Q: The target is the transcriptional regulator Spx, from Bacillota.

Target sequence: MVVLYNYPGCASGRKAKKWLSDHQIQYKEKDISKVFLTKKEIQNLLAKTENGTEDIISNKSNVYKKEESRINDLSISQLIKLIQEQPTILKRPIIINRDKMVVGYDEDELTIIIPKEKRARSTEINYHII

Starting antibody Fv, numbered sequentially along each chain: VH: QVQLLESGAELARPGASVKLSCKASGYTFAESPMQWVRQRPGQGLEWIGAINPGSGNARYSQKFKGKATLTADTSSSTASMQLSSLASEDSAVYYCARLLTTDGYWGQGTSVTVSS VL: DIQMTQSPSSLSASLGGKVTITCKANQDVDDLLAWYQHKPGKGPRLLIYYANKLQSGISSRFSGSGSGRDYSFSISNLEPEDAATYYCLQLDDEEYTFGGGTKLEIK

A model of the two together, with the target as the first chain:
């Protein structure tokens, strides 16, 4: 099941949703302003990063700018709690397919992690929108 | 400035229900969980639970499952807690709070008195 | 469930003195621990966050230390305004837990 972590009004999020819909991909959208991200969910995101926390932390967010003097000194547990409390620190969108993650809208990366052949098989339930 | 304004004192009979409210201002209500805390007379602070206002998802301390029900209305920036099947041991001051790892914001507390 | 054992439950001390309050968790809380001051008729006030960080606007007479399961909170140079009940709070779990509280009386 493809999972899309998104924030309303995000242009890249709209492009990602359009791409998934155009390819008839079933996905579950999580609006990070409306859902509580569990410790395990955030650990799972971090486990999929290649370069650590900077892969998913937006240094342009108001939260990052406010916490900038502290953020490099936080433990992983403290960072996870900060993300839970103020999820707008996350880059958006974040798209998960099994063990693969794409951060932002990247059509080439989406094509790689969600192959066309797999998409055709998943569309047999052709009205399923989450 | 973050402000949490709680509803007024409640007097209830055993077996009744009450609904306490907490109006939030000074931050984006939908993006941060609202916490609820109880203090019984002569006792310490007890965490009741939290609600994510955007989703309506709530978490409860095991002690308060079945007793407390948390809801939130993002259009009015108001969190609510319903206490059901009231008994004398539910007489307490109830706080709404925003318990962050780097900050803490509390309402003034709402007194609930359960008497026969 | 994370349990927090706070001691002592009450404490009496003289002006200008120093007191120390402890909290012990039944598991590692990774410094996600706060110390609150609570006076009658008011909401609690955050003093210390991340176990040892002083909150903005709080006197440096308050301090916190510890790690893992064992945490301490101290008030030096006691003043009359320090009479209150003090609580630790762990924020590591999805369910938060307060310590049992320490009532501090001055003189």
């Amino acid at each position: 099941m493809v999972v899309l972590y998104n924030y309303p009004g995000c242009a890249s999020g709209r492009k990602a949703k359009k791409w998934l819909s155009d390819h008839q991909i079933q996905y579950k959208e999580k609006d990070i302003s409306k859902v509580f991200l569990t410790k395990k969910e955030i650990q799972n995101l971090l486990a999929k990063t290649e370069n650590g926390t900077e892969d998913i932390i937006s240094n342009k967010s108001n939260v990052y700018k406010k916490e900038e003097s502290r953020i490099n000194d936080l433990s992983i547990s403290q960072l996870i709690k900060l993300i839970q409390e103020q999820p707008t620190i996350l880059k958006r969108p974040i798209i998960i397919n099994r063990d693969k993650m794409v951060v932002g809208y990247d059509e080439d990366e989406l094509t790689i992690i969600i192959p066309k052949e797999k998409r055709a098989r998943s569309t047999e339930i052709n009205y399923h929108i989450i | 400035q973050v402000q949490l304004l709680e509803s007024g004192a409640e007097l209830a009979r055993p077996g009744a229900s009450v609904k306490l409210s907490c109006k939030a201002s000074g931050y984006t209500f939908a993006e941060s969980p609202m916490q609820w805390v109880r203090q019984r007379p002569g006792q310490g602070l007890e965490w009741i639970g939290a609600i994510n206002p955007g989703s309506g998802n709530a978490r409860y301390s095991q002690k308060f499952k079945g007793k407390a029900t948390l809801t939130a209305d993002t259009s009015s920036s108001t969190a609510s807690m319903q206490l059901s099947s009231l008994a004398s041991e539910d007489s307490a001051v109830y706080y709404c709070a925003r318990l962050l790892t780097t900050d803490g914001y509390w309402g003034q507390g709402t007194s609930v008195t359960v008497s026969s | 469930d994370i349990q927090m054992t706070q001691s002592p439950s009450s404490l009496s001390a003289s002006l200008g003195g120093k007191v120390t309050i402890t909290c012990k968790a039944n598991q590692d809380v990774d410094d996600l621990l706060a110390w609150y001051q609570h006076k009658p008729g008011k909401g609690p006030r955050l003093l210390i966050y991340y176990a040892n960080k002083l909150q903005s606007g709080i006197s440096s007479r308050f301090s916190g230390s510890g790690s893992g399961r064992d945490y301490s909170f101290s008030i030096s140079n006691l003043e009359p305004e320090d009479a209150a009940t003090y609580y630790c709070l762990q924020l590591d779990d999805e369910e938060y837990t307060f310590g049992g509280g320490t009532k501090l009386e001055i003189k």

All structures and binding effects here are computed estimates that only experiments could confirm.

The first design changes P to F at VH position 33 and L to N at VL position 91. P33 has no steady contact, and L91 makes a backbone hydrogen bond with Spx K81. What happens to predicted affinity?

A: Predicted affinity rises, and both edits are kept. F33 rests against Spx F36, while N91 retains the K81 bond and adds one to Spx E85. Aromatic packing or the polar amide could explain the gain.

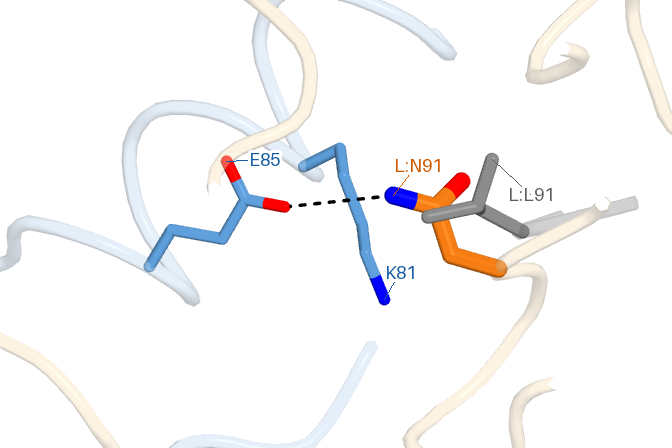
VL L91N beside Spx K81 and E85, with the old side chain gray, the new one orange and target residues blue. Throughout, dashed lines are the polar contacts of just the one model drawn; some don't hold up in repeat predictions, and the text doesn't count them.

Q: Next is L to F at VH position 100, in CDR-H3, where leucine lies against Spx E85 and Q86. Is weaker binding predicted than for the best design so far?

A: Yes, much weaker binding is predicted, so leucine stays. No reliable complex emerges; perhaps the rigid ring fits poorly here.

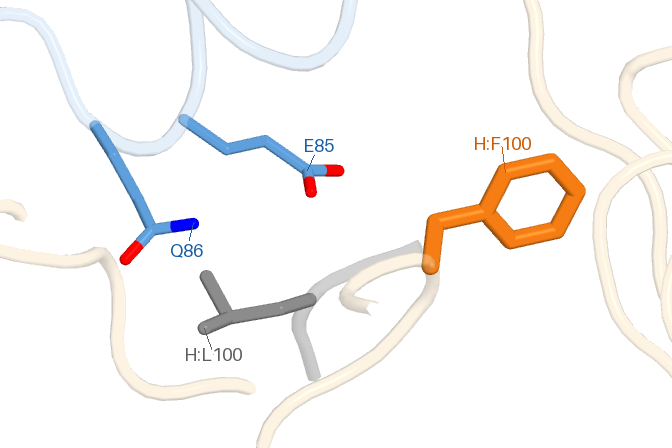
VH L100F with Spx E85 and Q86.

Q: Is D to H at VL position 30, in CDR-L1, expected to leave Spx bound more firmly? The aspartate touches and hydrogen-bonds to Spx S77.

A: Yes, far more firmly in the prediction, and it carries forward. H30 lies against S77 and gains a backbone hydrogen bond with Spx Q78. A mostly neutral ring may suit this uncharged polar patch better than a carboxylate.

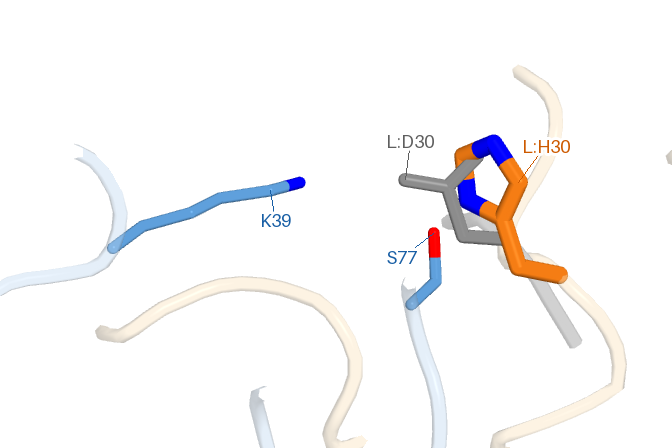
VL D30H with Spx K39 and S77.

Q: Take F to G at VH position 33 with N to L at VL position 91, which touch Spx F36 and K81 respectively. Is this modelled as a stronger binder?

A: No, it is predicted to be weaker and is dropped. L91 keeps the backbone bond with K81, but G33 makes no lasting contact. Lost packing, a looser loop or the missing amide could be responsible.

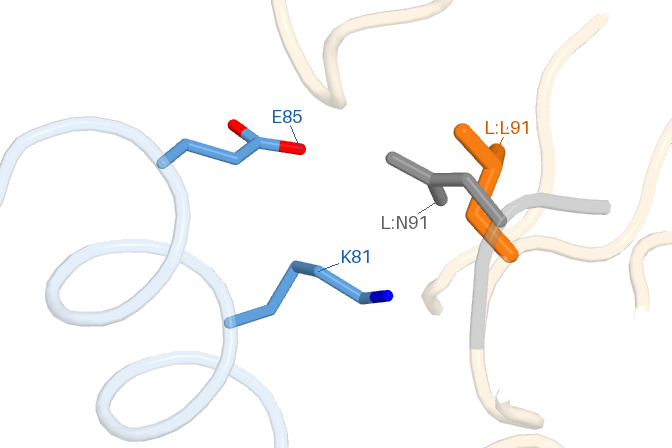
VL N91L with Spx K81 and E85.

Q: In VH, consider E to L at position 31, F to W at 33 and G to S at 54. E31 hydrogen-bonds to Spx Y7 and touches S33, F33 meets F36, and G54 grazes S33 and K34. Is this worth pursuing?

A: No, modelled binding is worse. W33 still meets F36 and S54 bonds to the Spx S33 backbone, but L31 loses Y7, and VH contacts with Spx Q86 and R70 disappear. The larger side chains may shift the antibody.

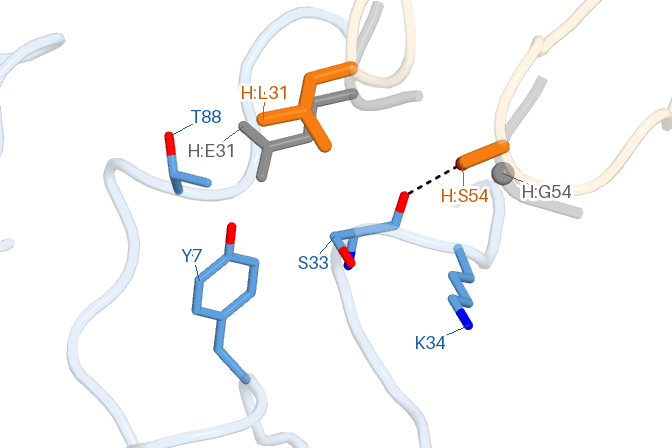
VH E31L and G54S with Spx Y7, S33, K34 and T88.

Q: What happens to computed affinity with T in place of L at VH position 100, the leucine against Spx E85 and Q86?

A: Predicted affinity falls sharply, so the edit is discarded. The binding orientation becomes uncertain, leaving no contacts to explain it. In this design, the shorter threonine may not replace leucine's packing.

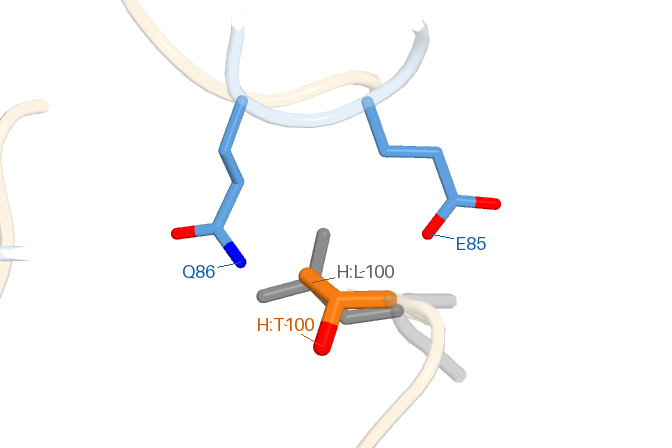
VH L100T with Spx E85 and Q86.

Q: Now combine F to V at VH position 33, D to T at VH 103 and L to S at VL 32. F33 touches Spx F36, D103 forms a salt bridge with K66, and L32 lies on Q78 and K81. Is weaker binding expected?

A: Yes, far weaker binding is expected, and none is kept. Without a dependable structure, the loss cannot be assigned to one edit.

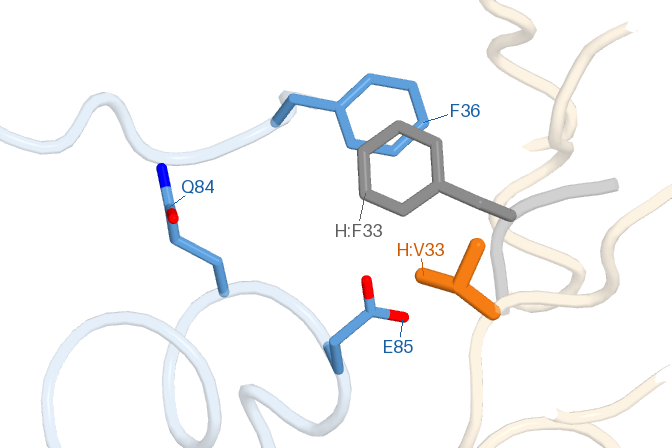
VH F33V with Spx F36, Q84 and E85.

Q: Is D to L at VH position 103 alone, replacing the partner of Spx K66, predicted to give a firmer hold?

A: No, the computed hold is far weaker, again with no trustworthy complex, so aspartate stays. Leucine cannot pair with lysine, suggesting that the charge matters, though D103 might also support CDR-H3's shape.

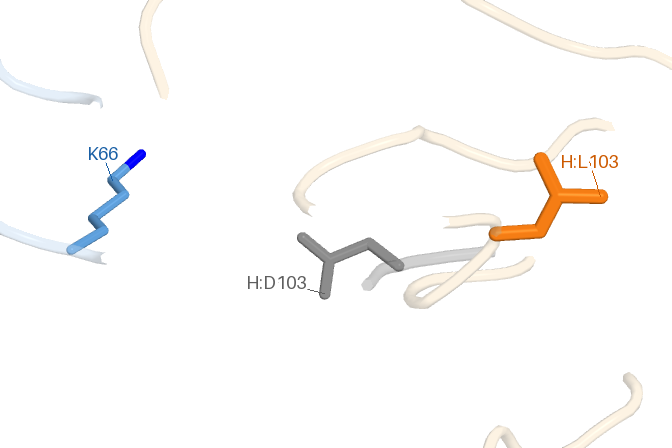
VH D103L with Spx K66.

Q: Next come S to G at VH position 55 and D to E at VL position 92. S55 hydrogen-bonds to the Spx K34 backbone, while D92 only brushes S77 and K81. Is this expected to be a stronger binder?

A: Yes, it is predicted to be stronger and becomes the best design so far. G55 gives up those bonds, but E92 forms a salt bridge with Spx K39. Glutamate's longer reach plausibly helps, although glycine may contribute.

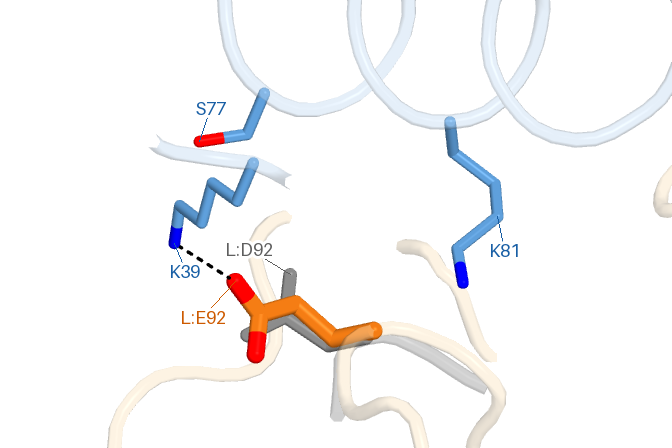
VL D92E with Spx K39, S77 and K81.

Q: Is R to L at VH position 59 with N to D at VL position 91 worth pursuing? R59 rests on Spx F36, and N91 bonds with K81 and E85.

A: No, it is predicted to bind worse. L59 still touches F36 and D91 keeps the K81 bond, but a negative charge now sits beside E85 in place of a hydrogen bond donor. Repulsion is a likely contributor.

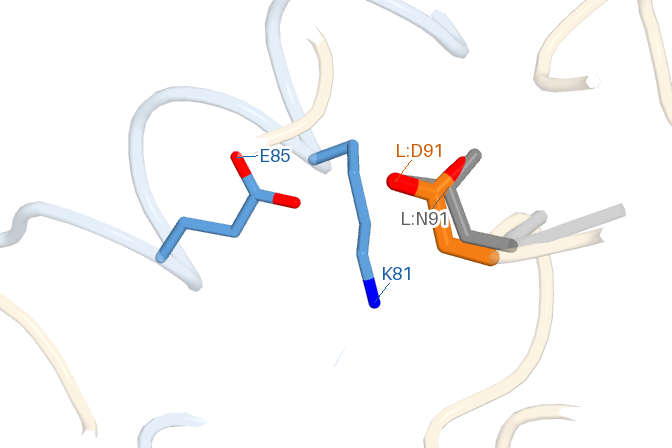
VL N91D with Spx K81 and E85.

Q: What happens to modelled affinity with N to W at VL position 91 and D to W at VL 93? N91 bonds with Spx K81 and E85, while D93 hardly reaches K81.

A: Computed affinity drops steeply, and both are rejected. W91 lies on K81 without bonding to E85, and W93 adds little. VH T101 loses a bond to E85, and VL H30 leaves Spx S77 and Q78, suggesting that the bulk displaces neighbouring loops.

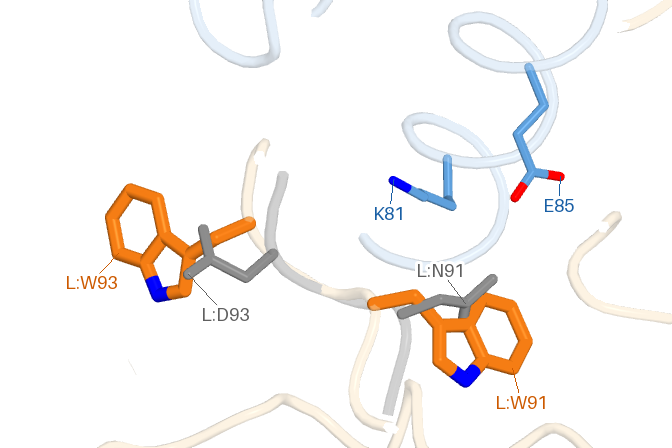
VL N91W and D93W with Spx K81 and E85.

Q: Consider A to L at VH position 30, G to F at VH 55 and L to V at VL 32. A30 and G55 skim Spx S33 and K34 respectively, while L32 contacts Q78 and K81. Is weaker binding predicted?

A: Yes, much weaker binding is predicted, so these are left behind. No convincing complex forms; crowding in VH and shortened reach in VL are both possible causes.

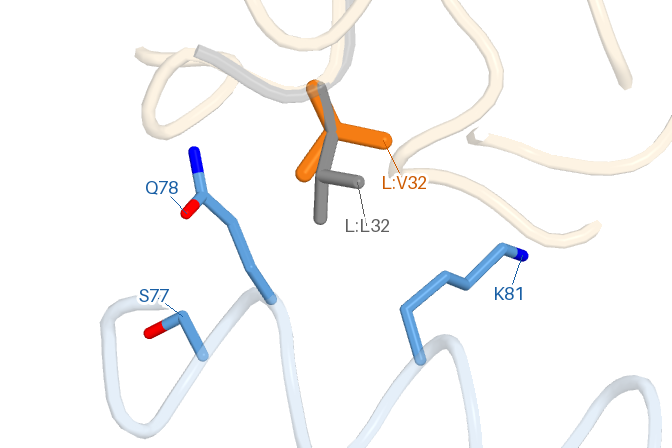
VL L32V with Spx S77, Q78 and K81.

Q: With E to M at VH position 31 and F to W at VH 33, is Spx expected to be bound more firmly? E31 hydrogen-bonds to Spx Y7, and F33 touches F36.

A: No, far less firmly by prediction, so neither stays. M31 nestles against Y7, S33 and T88 but loses the hydrogen bond, while W33 remains on F36. Both designs pairing a hydrophobic residue at 31 with W33 fare poorly, so either feature could be the liability.

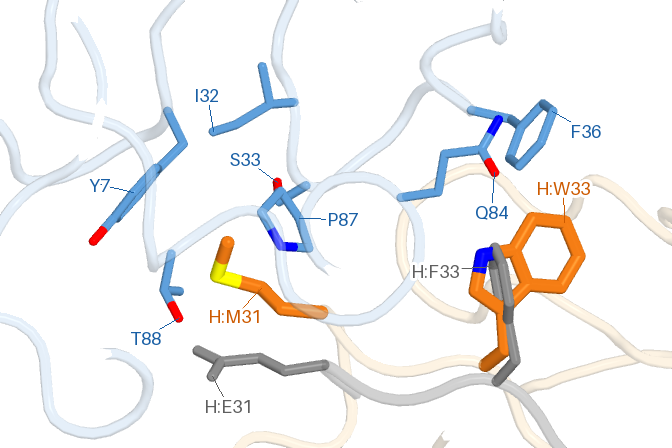
VH E31M and F33W with nearby Spx residues, including Y7, S33, F36 and T88.

Q: Is T to S at VH position 101 predicted to make a stronger binder? The threonine makes backbone and side-chain hydrogen bonds with Spx E85.

A: Yes, it is modelled as stronger and is adopted. S101 preserves both bonds. VH E31 now reaches Spx N62 and V63, and VH G54 bonds to the S33 backbone, though VL loses contacts with Q78 and R70. Removing the methyl group may let VH settle more comfortably.

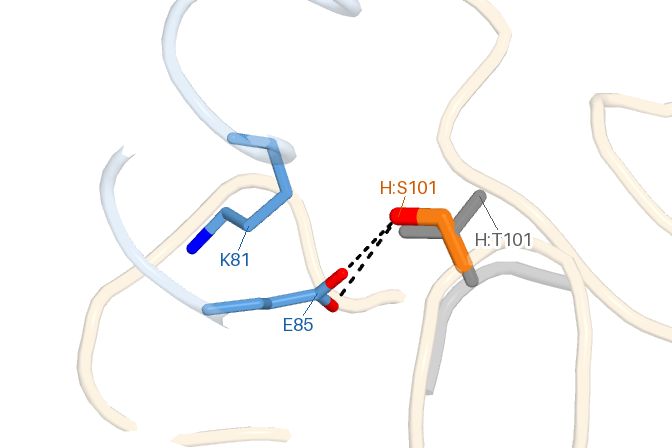
VH T101S with Spx K81 and E85.

Q: Take E to D at VH position 31, F to V at VH 33 and D to G at VL 93. E31 contacts Spx N62 and V63, F33 touches F36, and D93 has a backbone bond with K81. Is this worth pursuing?

A: Yes, predicted binding improves, and all three carry forward. D31 stays on V63 and bonds to Spx T88. V33 lies against E85, bonding backbone to backbone, and G93 retains the K81 bond. Smaller side chains may allow a closer approach, but their contributions cannot be separated.

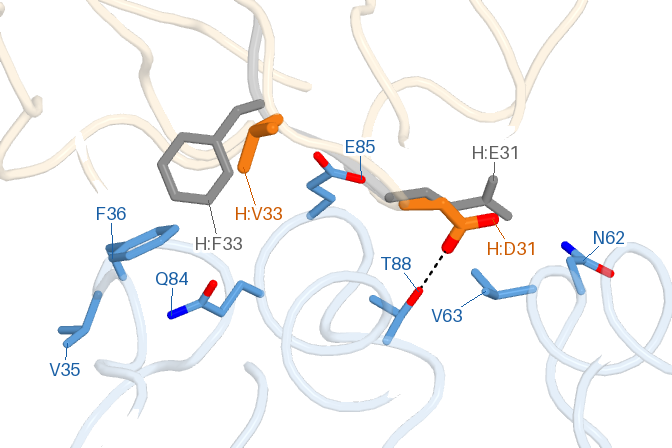
VH E31D and F33V with nearby Spx residues, including F36, V63, E85 and T88.

Q: What happens to computed affinity with L to T at VH position 100 and N to Q at VL position 91? L100 touches Spx E85 and Q86, and N91 bonds with K81 and E85.

A: Predicted affinity holds about steady, so the best design so far stands. T100 keeps Q86 and Q91 keeps K81, but both lose E85. New bonds from VH R98 to Spx Q86 and from VL Y49 to R70 may compensate. Threonine's earlier cost apparently depends on the surrounding sequence.

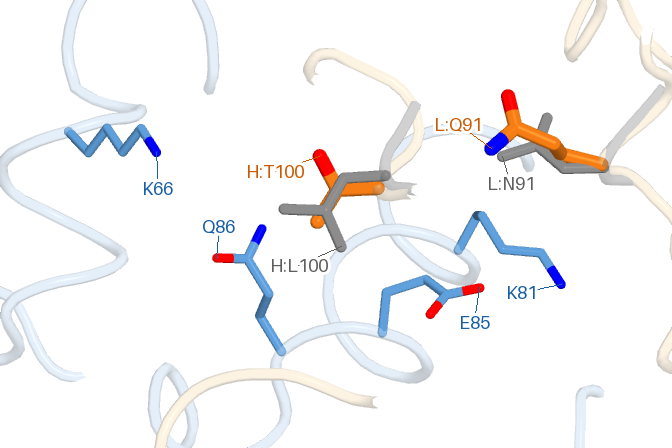
VH L100T and VL N91Q with Spx K66, K81, E85 and Q86.

Q: Which design is best overall?

A: It carries VH D31, V33, G55 and S101 with VL H30, N91, E92 and G93. It is predicted to bind far better than the start, with a confidently modelled interface.

Its sequence is: VH: QVQLLESGAELARPGASVKLSCKASGYTFADSVMQWVRQRPGQGLEWIGAINPGGGNARYSQKFKGKATLTADTSSSTASMQLSSLASEDSAVYYCARLLSTDGYWGQGTSVTVSS VL: DIQMTQSPSSLSASLGGKVTITCKANQDVHDLLAWYQHKPGKGPRLLIYYANKLQSGISSRFSGSGSGRDYSFSISNLEPEDAATYYCLQNEGEEYTFGGGTKLEIK

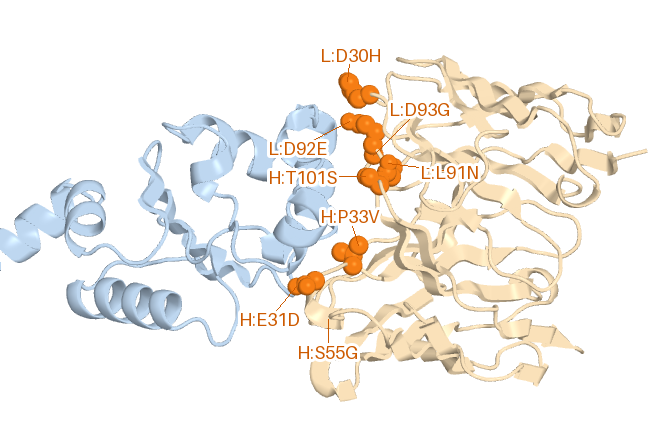
The final complex, with Spx pale blue, the antibody pale orange and side chains that differ from the start as orange spheres.

Q: What does Spx want from a binder?

A: The predictions favor compact hydrogen-bonding partners around Spx K81 and E85: serine at VH 101 and asparagine at VL 91, with valine at VH 33 and glycine at VL 93 bonding through their backbones. They favor histidine at VL 30 against Spx S77, and leucines at VL 32 and VH 100 for packing on the Q78 and Q86 patches. Acids suit VH 31 near Spx T88, VL 92 opposite K39, and VH 103, although its bridge to K66 is not evident in the final model.

The predictions disfavor phenylalanine at VH 100 and leucine at VH 103. On the less direct evidence of combined edits, they also disfavor a negative charge beside Spx E85, tryptophans at VL 91 and 93, and a hydrophobic VH 31 paired with W33.